Editing a nanobody against a Sphingomonas sigma-70 region 4 protein

The target is a sigma-70 region 4 domain-containing protein from an unclassified Sphingomonas: MCNKISDTEALERIAAALESMPDWPRAVFVRHRFDDADYSTIAAELRISVKLVERHFATAMLHLHRAVFEDDQP

The starting nanobody, numbered sequentially along its chain, is: QVQLVESGGGLVQPGGSLRLSCAASGFSGSILKMGWYRQAPGKQRELVARFILLRGPDYADSVKGRFTISGDNAKNTVYLQMNSLKPEDTAVYYCNADGISYGGGLTLADYWGQGTQVTVSS

Predicted structure:
Amino acid sequence: MCNKISDTEALERIAAALESMPDWPRAVFVRHRFDDADYSTIAAELRISVKLVERHFATAMLHLHRAVFEDDQP
Amino acid sequence: QVQLVESGGGLVQPGGSLRLSCAASGFSGSILKMGWYRQAPGKQRELVARFILLRGPDYADSVKGRFTISGDNAKNTVYLQMNSLKPEDTAVYYCNADGISYGGGLTLADYWGQGTQVTVSS
């Protein structure tokens, strides 16, 4: 059985969510996952606390989760 | 279950070329970043080359112009063409894929191969 909806569509939804989510969650996610920056480095760059970096990362993950798992909106 | 298998390493003289391959199998998530890192004895692991979703290829300065990363979607494989090799390129080369796994929730997943030795020696 072809598993198209889980792999190809999921990747497209993730890319779209990265482009549409708020700027700070996106910046934190990209710096951490794409650029391999740890939270303390990101916090220093953005001049915010590590706890706030963690909150932005969690917000980014929530947007990605919604894009992949919640009800489709045509 | 994801497995990354590297191949193509070996012993080569300075100025020579090698082509590394990394085949992914068992993949059931979305890979956001995939590429190659290397580690020489007594040194920290460092980036060599990688593809990043929405950005494309990214190279370490020390390999720009000599190494080229490419992919073959039909084979779920990424390649590293290494030209003009130098003794300084001697290291274990690791394939890495970083992405999102889909289970009962959304989790981050980081996959590494076992490494392939590249030795550049006269």

All structures and effects here are computed predictions, judged at the interface, rather than measurements.

1. The mutant with Leu54Trp and Arg55Met is predicted to bind better than the starting design: agree or disagree? Disagree; it fares far worse, with no credible pose. In the starting CDR2, Leu54 rests against target Ala15 and Leu18, and Arg55 forms a salt bridge with target Asp35. Added bulk, lost charge or both could be responsible.

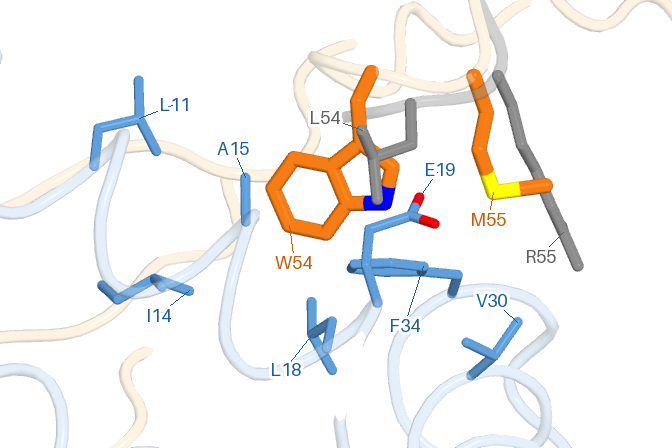
Leu54Trp and Arg55Met near target Ala15, Leu18 and Phe34, with old side chains gray, new ones orange and target residues blue. Only one of the repeated predictions is pictured each time, with dashes for its possible hydrogen bonds; some don't hold up in repeat predictions, and the text doesn't count them.

2. Is Leu108Pro, in CDR3, expected to weaken binding? No, it improves it, and this mutant becomes the current lead. Proline keeps leucine's contacts with target Arg33 and Phe57 but gives up Met61, while binder Ile100 gains target Phe29 and Met61. The compact, rigid ring may help the loop settle.

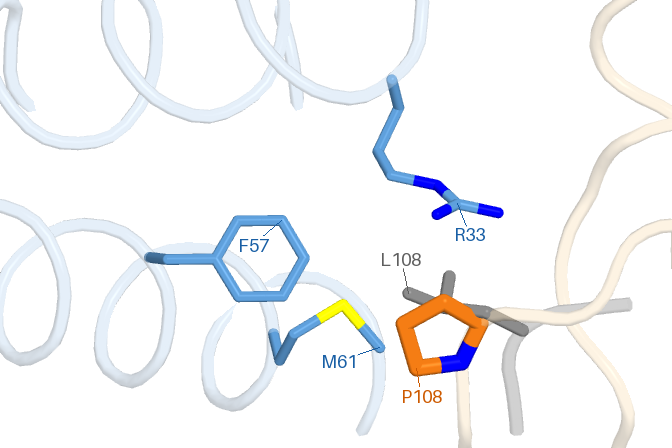
Leu108Pro beside target Arg33, Phe57 and Met61.

3. Are Ile31Val in CDR1 and Thr107Ser in CDR3 likely to reinforce the interaction? No, they likely undermine it. Position 31 only grazes target Leu11 before and after, and position 107 loses its faint touch on target Met61. Yet the pose shifts, and despite new contacts with target Arg33, packing on Ile14, Met61 and Val68 is lost. One or both positions may support the loops' shape.

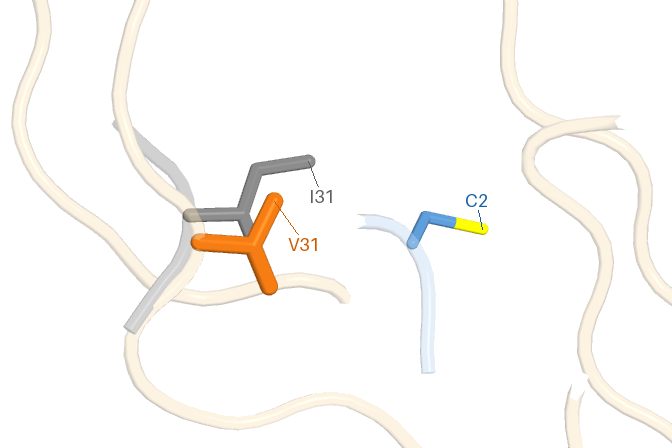
Ile31Val shown with target Cys2.

4. Arg50Glu with Tyr102Ser would impair predicted recognition: true? True, and severely, leaving no reliable pose. In CDR2, glutamate puts a like charge where Arg50 pairs with target Asp36. In CDR3, serine removes the ring that covers target Val68 and Phe69. Either could be costly.

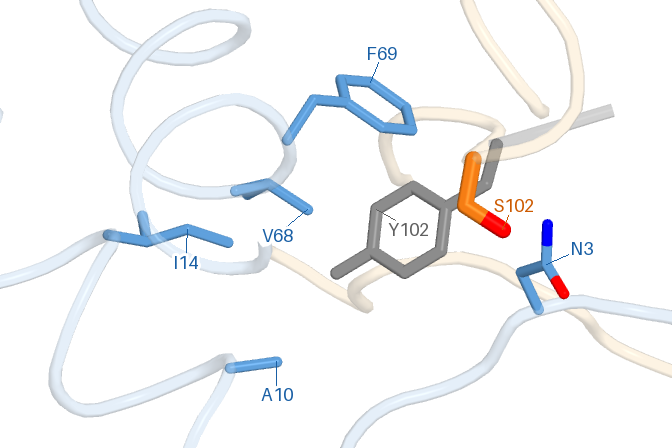
Tyr102Ser near target Ala10, Val68 and Phe69.

5. Would Leu54Tyr count as an affinity-maturing edit? No, it erodes predicted affinity. In the current lead, Leu54 lies against target Ala15, Leu18 and Glu19, whereas tyrosine keeps only Ala15. A flat ring seems to fit this helical surface less well than a branched chain.

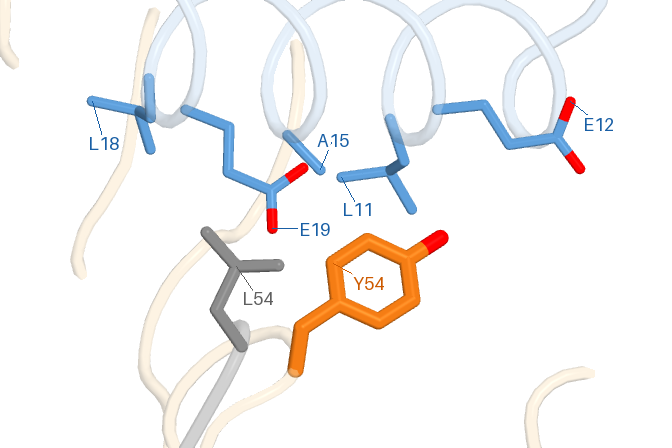
Leu54Tyr near target Ala15, Leu18 and Glu19.

6. Is modelled binding impaired by Arg55Ala with Leu106Tyr? Yes, greatly, and no convincing complex emerges. Alanine cannot make the salt bridge to target Asp35. Tyrosine replaces a CDR3 leucine nestled among target Met61, Leu64, His65, Val68 and Phe69. The two effects cannot be separated.

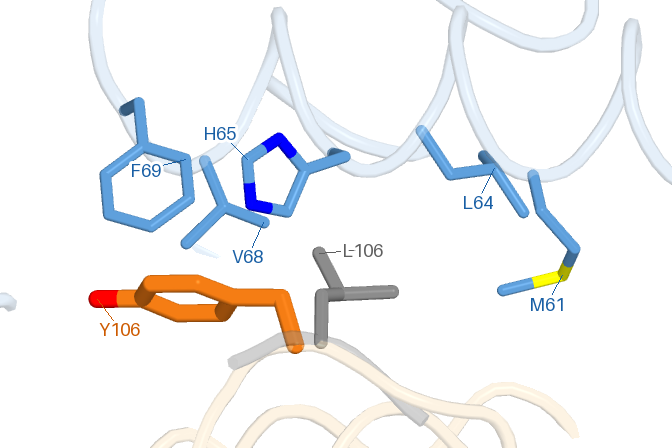
Leu106Tyr among target Met61, Leu64, His65, Val68 and Phe69.

7. Leu54Trp with Thr107Asp is predicted to outperform the current lead: agree or disagree? Disagree; it does far worse and finds no dependable pose. A large ring replaces the leucine on target Ala15, Leu18 and Glu19, and a negative charge arrives where threonine skims the nonpolar target Met61. Both are plausible misfits.

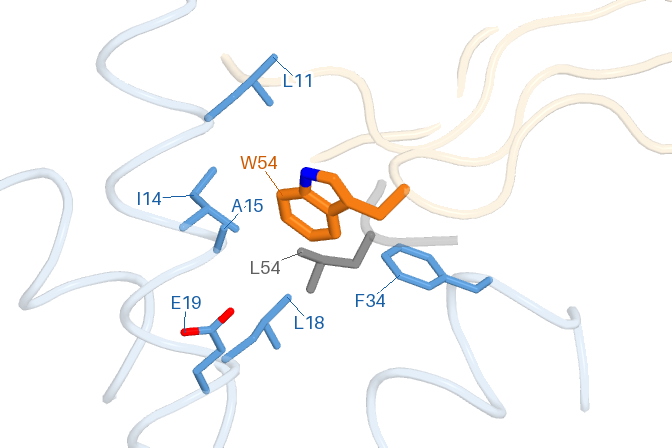
Leu54Trp near target Ala15, Leu18 and Glu19.

8. Is the mutant with Lys33Ile and Arg50Tyr expected to bind worse? Yes, far worse, with no trustworthy placement. Binder Lys33, in CDR1, hydrogen-bonds to the backbone of target Arg33 and leans on target Phe34. It and binder Arg50 both form salt bridges with target Asp36, so the edits probably fail by removing both of that loop residue's positive partners.

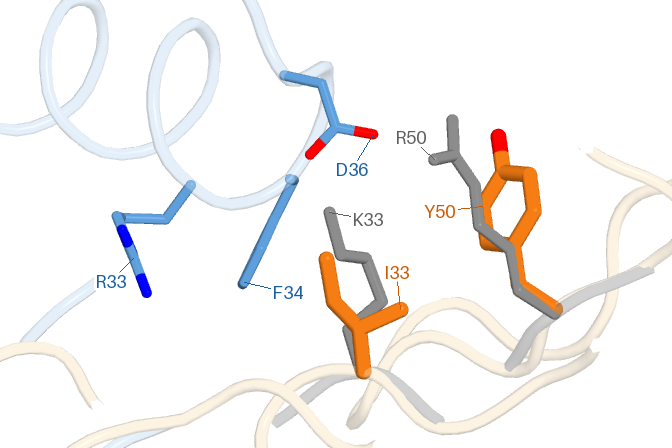
Lys33Ile and Arg50Tyr, laid onto the earlier design's pose, near target Arg33, Phe34 and Asp36.

9. Are Gly56Ser and Pro108Thr likely to strengthen the interaction? No, they likely leave it about the same, and the current lead stays. Position 56, in CDR2, makes no lasting contact either way. Threonine keeps proline's contacts with target Arg33 and Phe57 and adds Met61, suggesting that another compact residue can serve at 108.

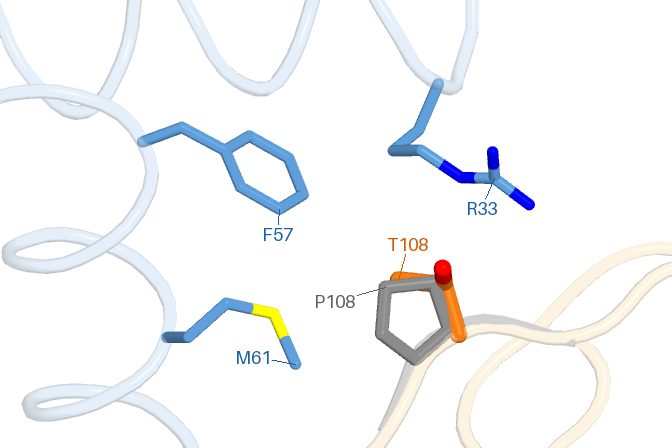
Pro108Thr beside target Arg33, Phe57 and Met61.

10. Ser30Leu, in CDR1, would impair predicted recognition: true? True. Serine only brushes target Ala10, Leu11 and Ile14, and leucine packs properly on the last two. However, binder Leu32, Leu53 and Leu54 lose target Ile14, Ala15 and Glu19, respectively. Those losses may outweigh the gains, which include new contacts with target Arg33.

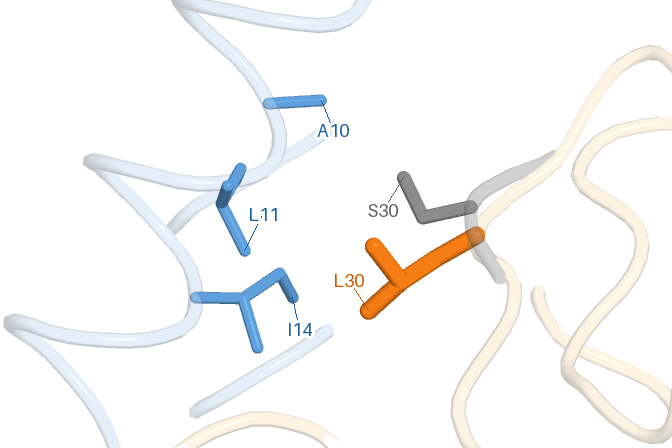
Ser30Leu beside target Ala10, Leu11 and Ile14.

11. Does Leu54Trp alone mature affinity? No, predicted affinity falls. Tryptophan keeps target Ala15 and Leu18 and trades Glu19 for Phe34, while binder Leu32 and Leu53 lose target Ile14 and Ala15. Its bulk may disturb these neighbours. The milder setback suggests that Arg55Met and Thr107Asp each added harm in mutants 1 and 7.

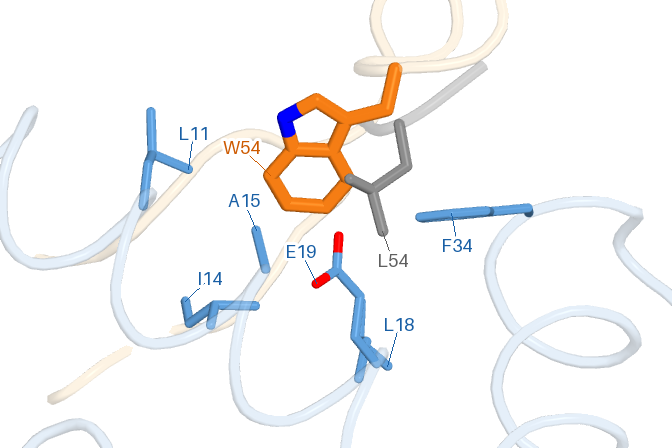
Leu54Trp near target Ala15, Leu18, Glu19 and Phe34.

12. Is computed binding impaired by Leu54Phe? Yes, badly. The ring retains target Ala15 and Leu18 but drops Glu19, and binder Leu32, Leu53 and Leu106 lose target Ile14, Ala15 and Met61. All three aromatics now trail leucine, though the contacts do not clearly explain why the smallest does worst.

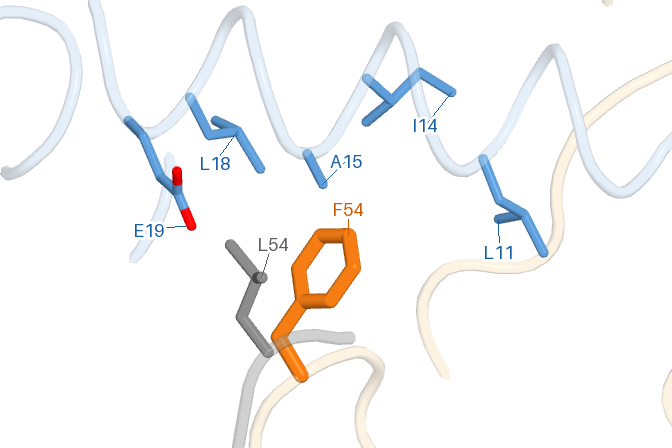
Leu54Phe near target Ala15, Leu18 and Glu19.

13. Ile52Tyr with Ala109Pro makes a better predicted binder: agree or disagree? Disagree; it is far worse, and its pose is uncertain. Ile52, in CDR2, sits against target Phe34, and Ala109, in CDR3, just reaches target Arg33. Tyrosine may crowd the first contact, or proline may distort its loop.

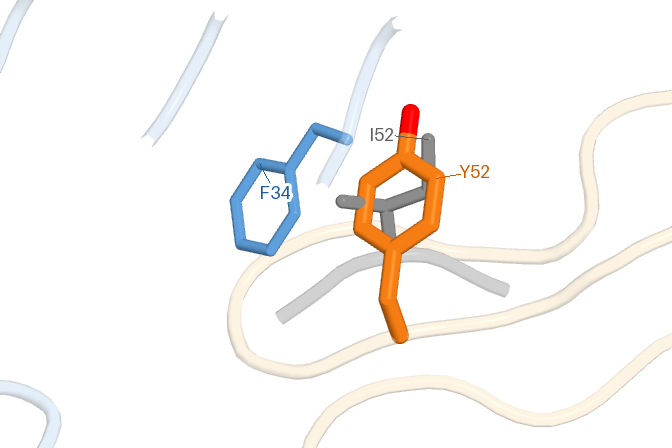
Ile52Tyr beside target Phe34.

14. Is the mutant with Ser30Leu and Leu106Trp expected to bind worse? No, better, and it becomes the current lead with both edits. Trp106 keeps leucine's contacts with target Met61, Leu64, His65, Val68 and Phe69, and adds a hydrogen bond to the Met61 backbone that leucine's side chain cannot make. Leu30 packs on target Asp7, Ala10, Leu11 and Ile14, although binder Leu53 and Leu54 lose some contacts. Since Ser30Leu alone does worse, tryptophan probably drives the gain, by itself or in combination.

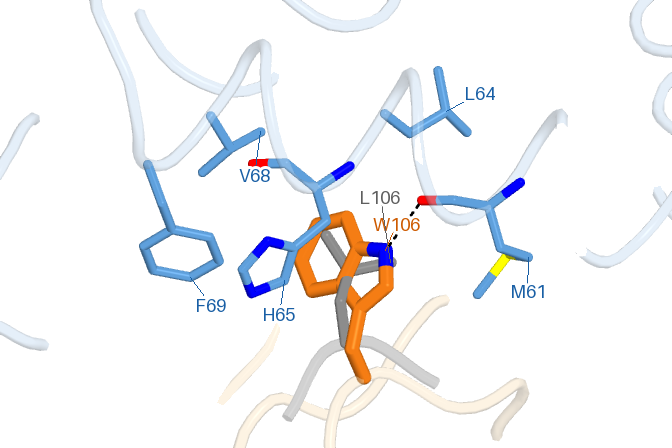
Leu106Trp among target Met61, Leu64, His65, Val68 and Phe69.

15. Are Leu54Ile and Arg55Ser likely to reinforce the interaction? No, they likely undermine it severely, and no believable pose remains. Isoleucine moves the branch point of the side chain facing target Ala15 and Leu18, and serine abandons the salt bridge to target Asp35. Every mutant lacking Arg55 has lost its pose, which points to that bridge, although each carries a second edit.

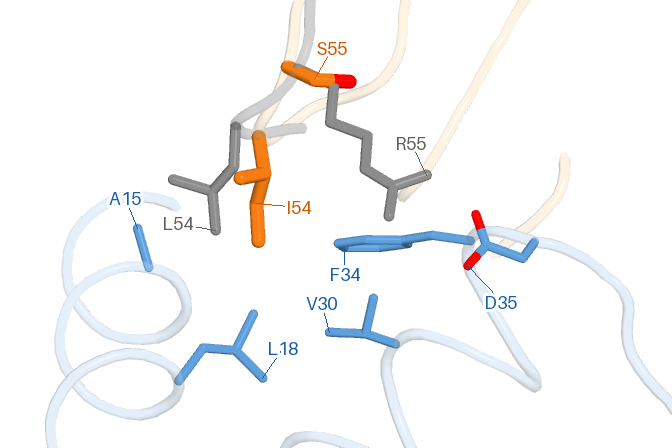
Leu54Ile and Arg55Ser, laid onto the earlier design's pose, near target Ala15, Leu18 and Asp35.

16. Leu32Trp with Gly56Ser would impair predicted recognition: true? Not true; recognition improves, and both edits are kept. In CDR1, Leu32 touches target Phe29 and Phe34, while tryptophan also reaches Ile14, Arg33 and Leu64. Binder Lys33 gains packing and a backbone hydrogen bond with target Phe34, although binder Gly99 loses its bond to target Arg33. Ser56 again makes no lasting contact, so tryptophan filling a largely hydrophobic site is the likelier cause, though it is not tested alone.

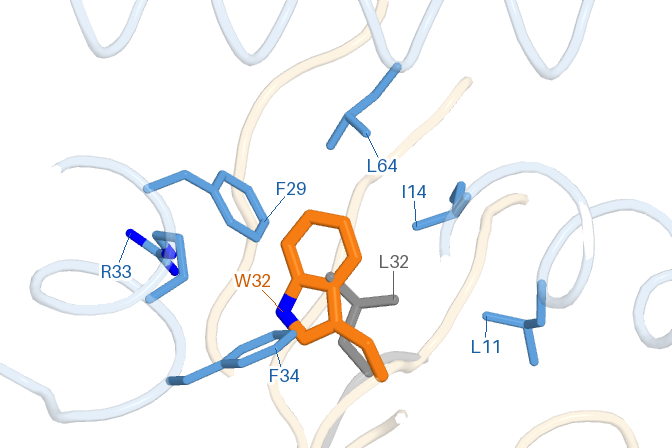
Leu32Trp among target Ile14, Phe29, Arg33, Phe34 and Leu64.

The best design overall carries Ser30Leu, Leu32Trp, Gly56Ser, Leu106Trp and Leu108Pro, and is predicted to bind far better than the start, with a well-defined interface: QVQLVESGGGLVQPGGSLRLSCAASGFSGLIWKMGWYRQAPGKQRELVARFILLRSPDYADSVKGRFTISGDNAKNTVYLQMNSLKPEDTAVYYCNADGISYGGGWTPADYWGQGTQVTVSS

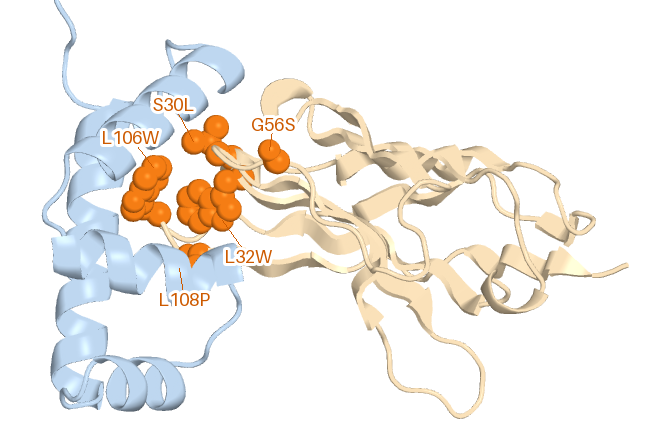
The whole final complex, with the target pale blue, the binder pale orange and side chains that differ from the start as orange spheres.

The predictions favor large nonpolar side chains at two sites: binder Trp32 among target Ile14, Phe29, Phe34 and Leu64, and binder Trp106 along the helical surface from target Met61 to Phe69. They favor a compact proline or threonine at binder 108, against target Arg33 and Phe57, and leucine at binder 54, against target Ala15 and Leu18.

They also favor keeping complementary charges: binder Lys33 and Arg50 for target Asp36, binder Arg55 for target Asp35, and binder Asp98 for target Arg33. Binder Ile52 on target Phe34 and binder Tyr102 on target Phe69 are worth retaining too. Support for these is less direct, since they are changed only in pairs or, for Asp98, never. The models argue against aromatics at binder 54, removing the positive charges, trimming binder 31 and 107 together, and adding local contacts at the expense of neighbouring ones.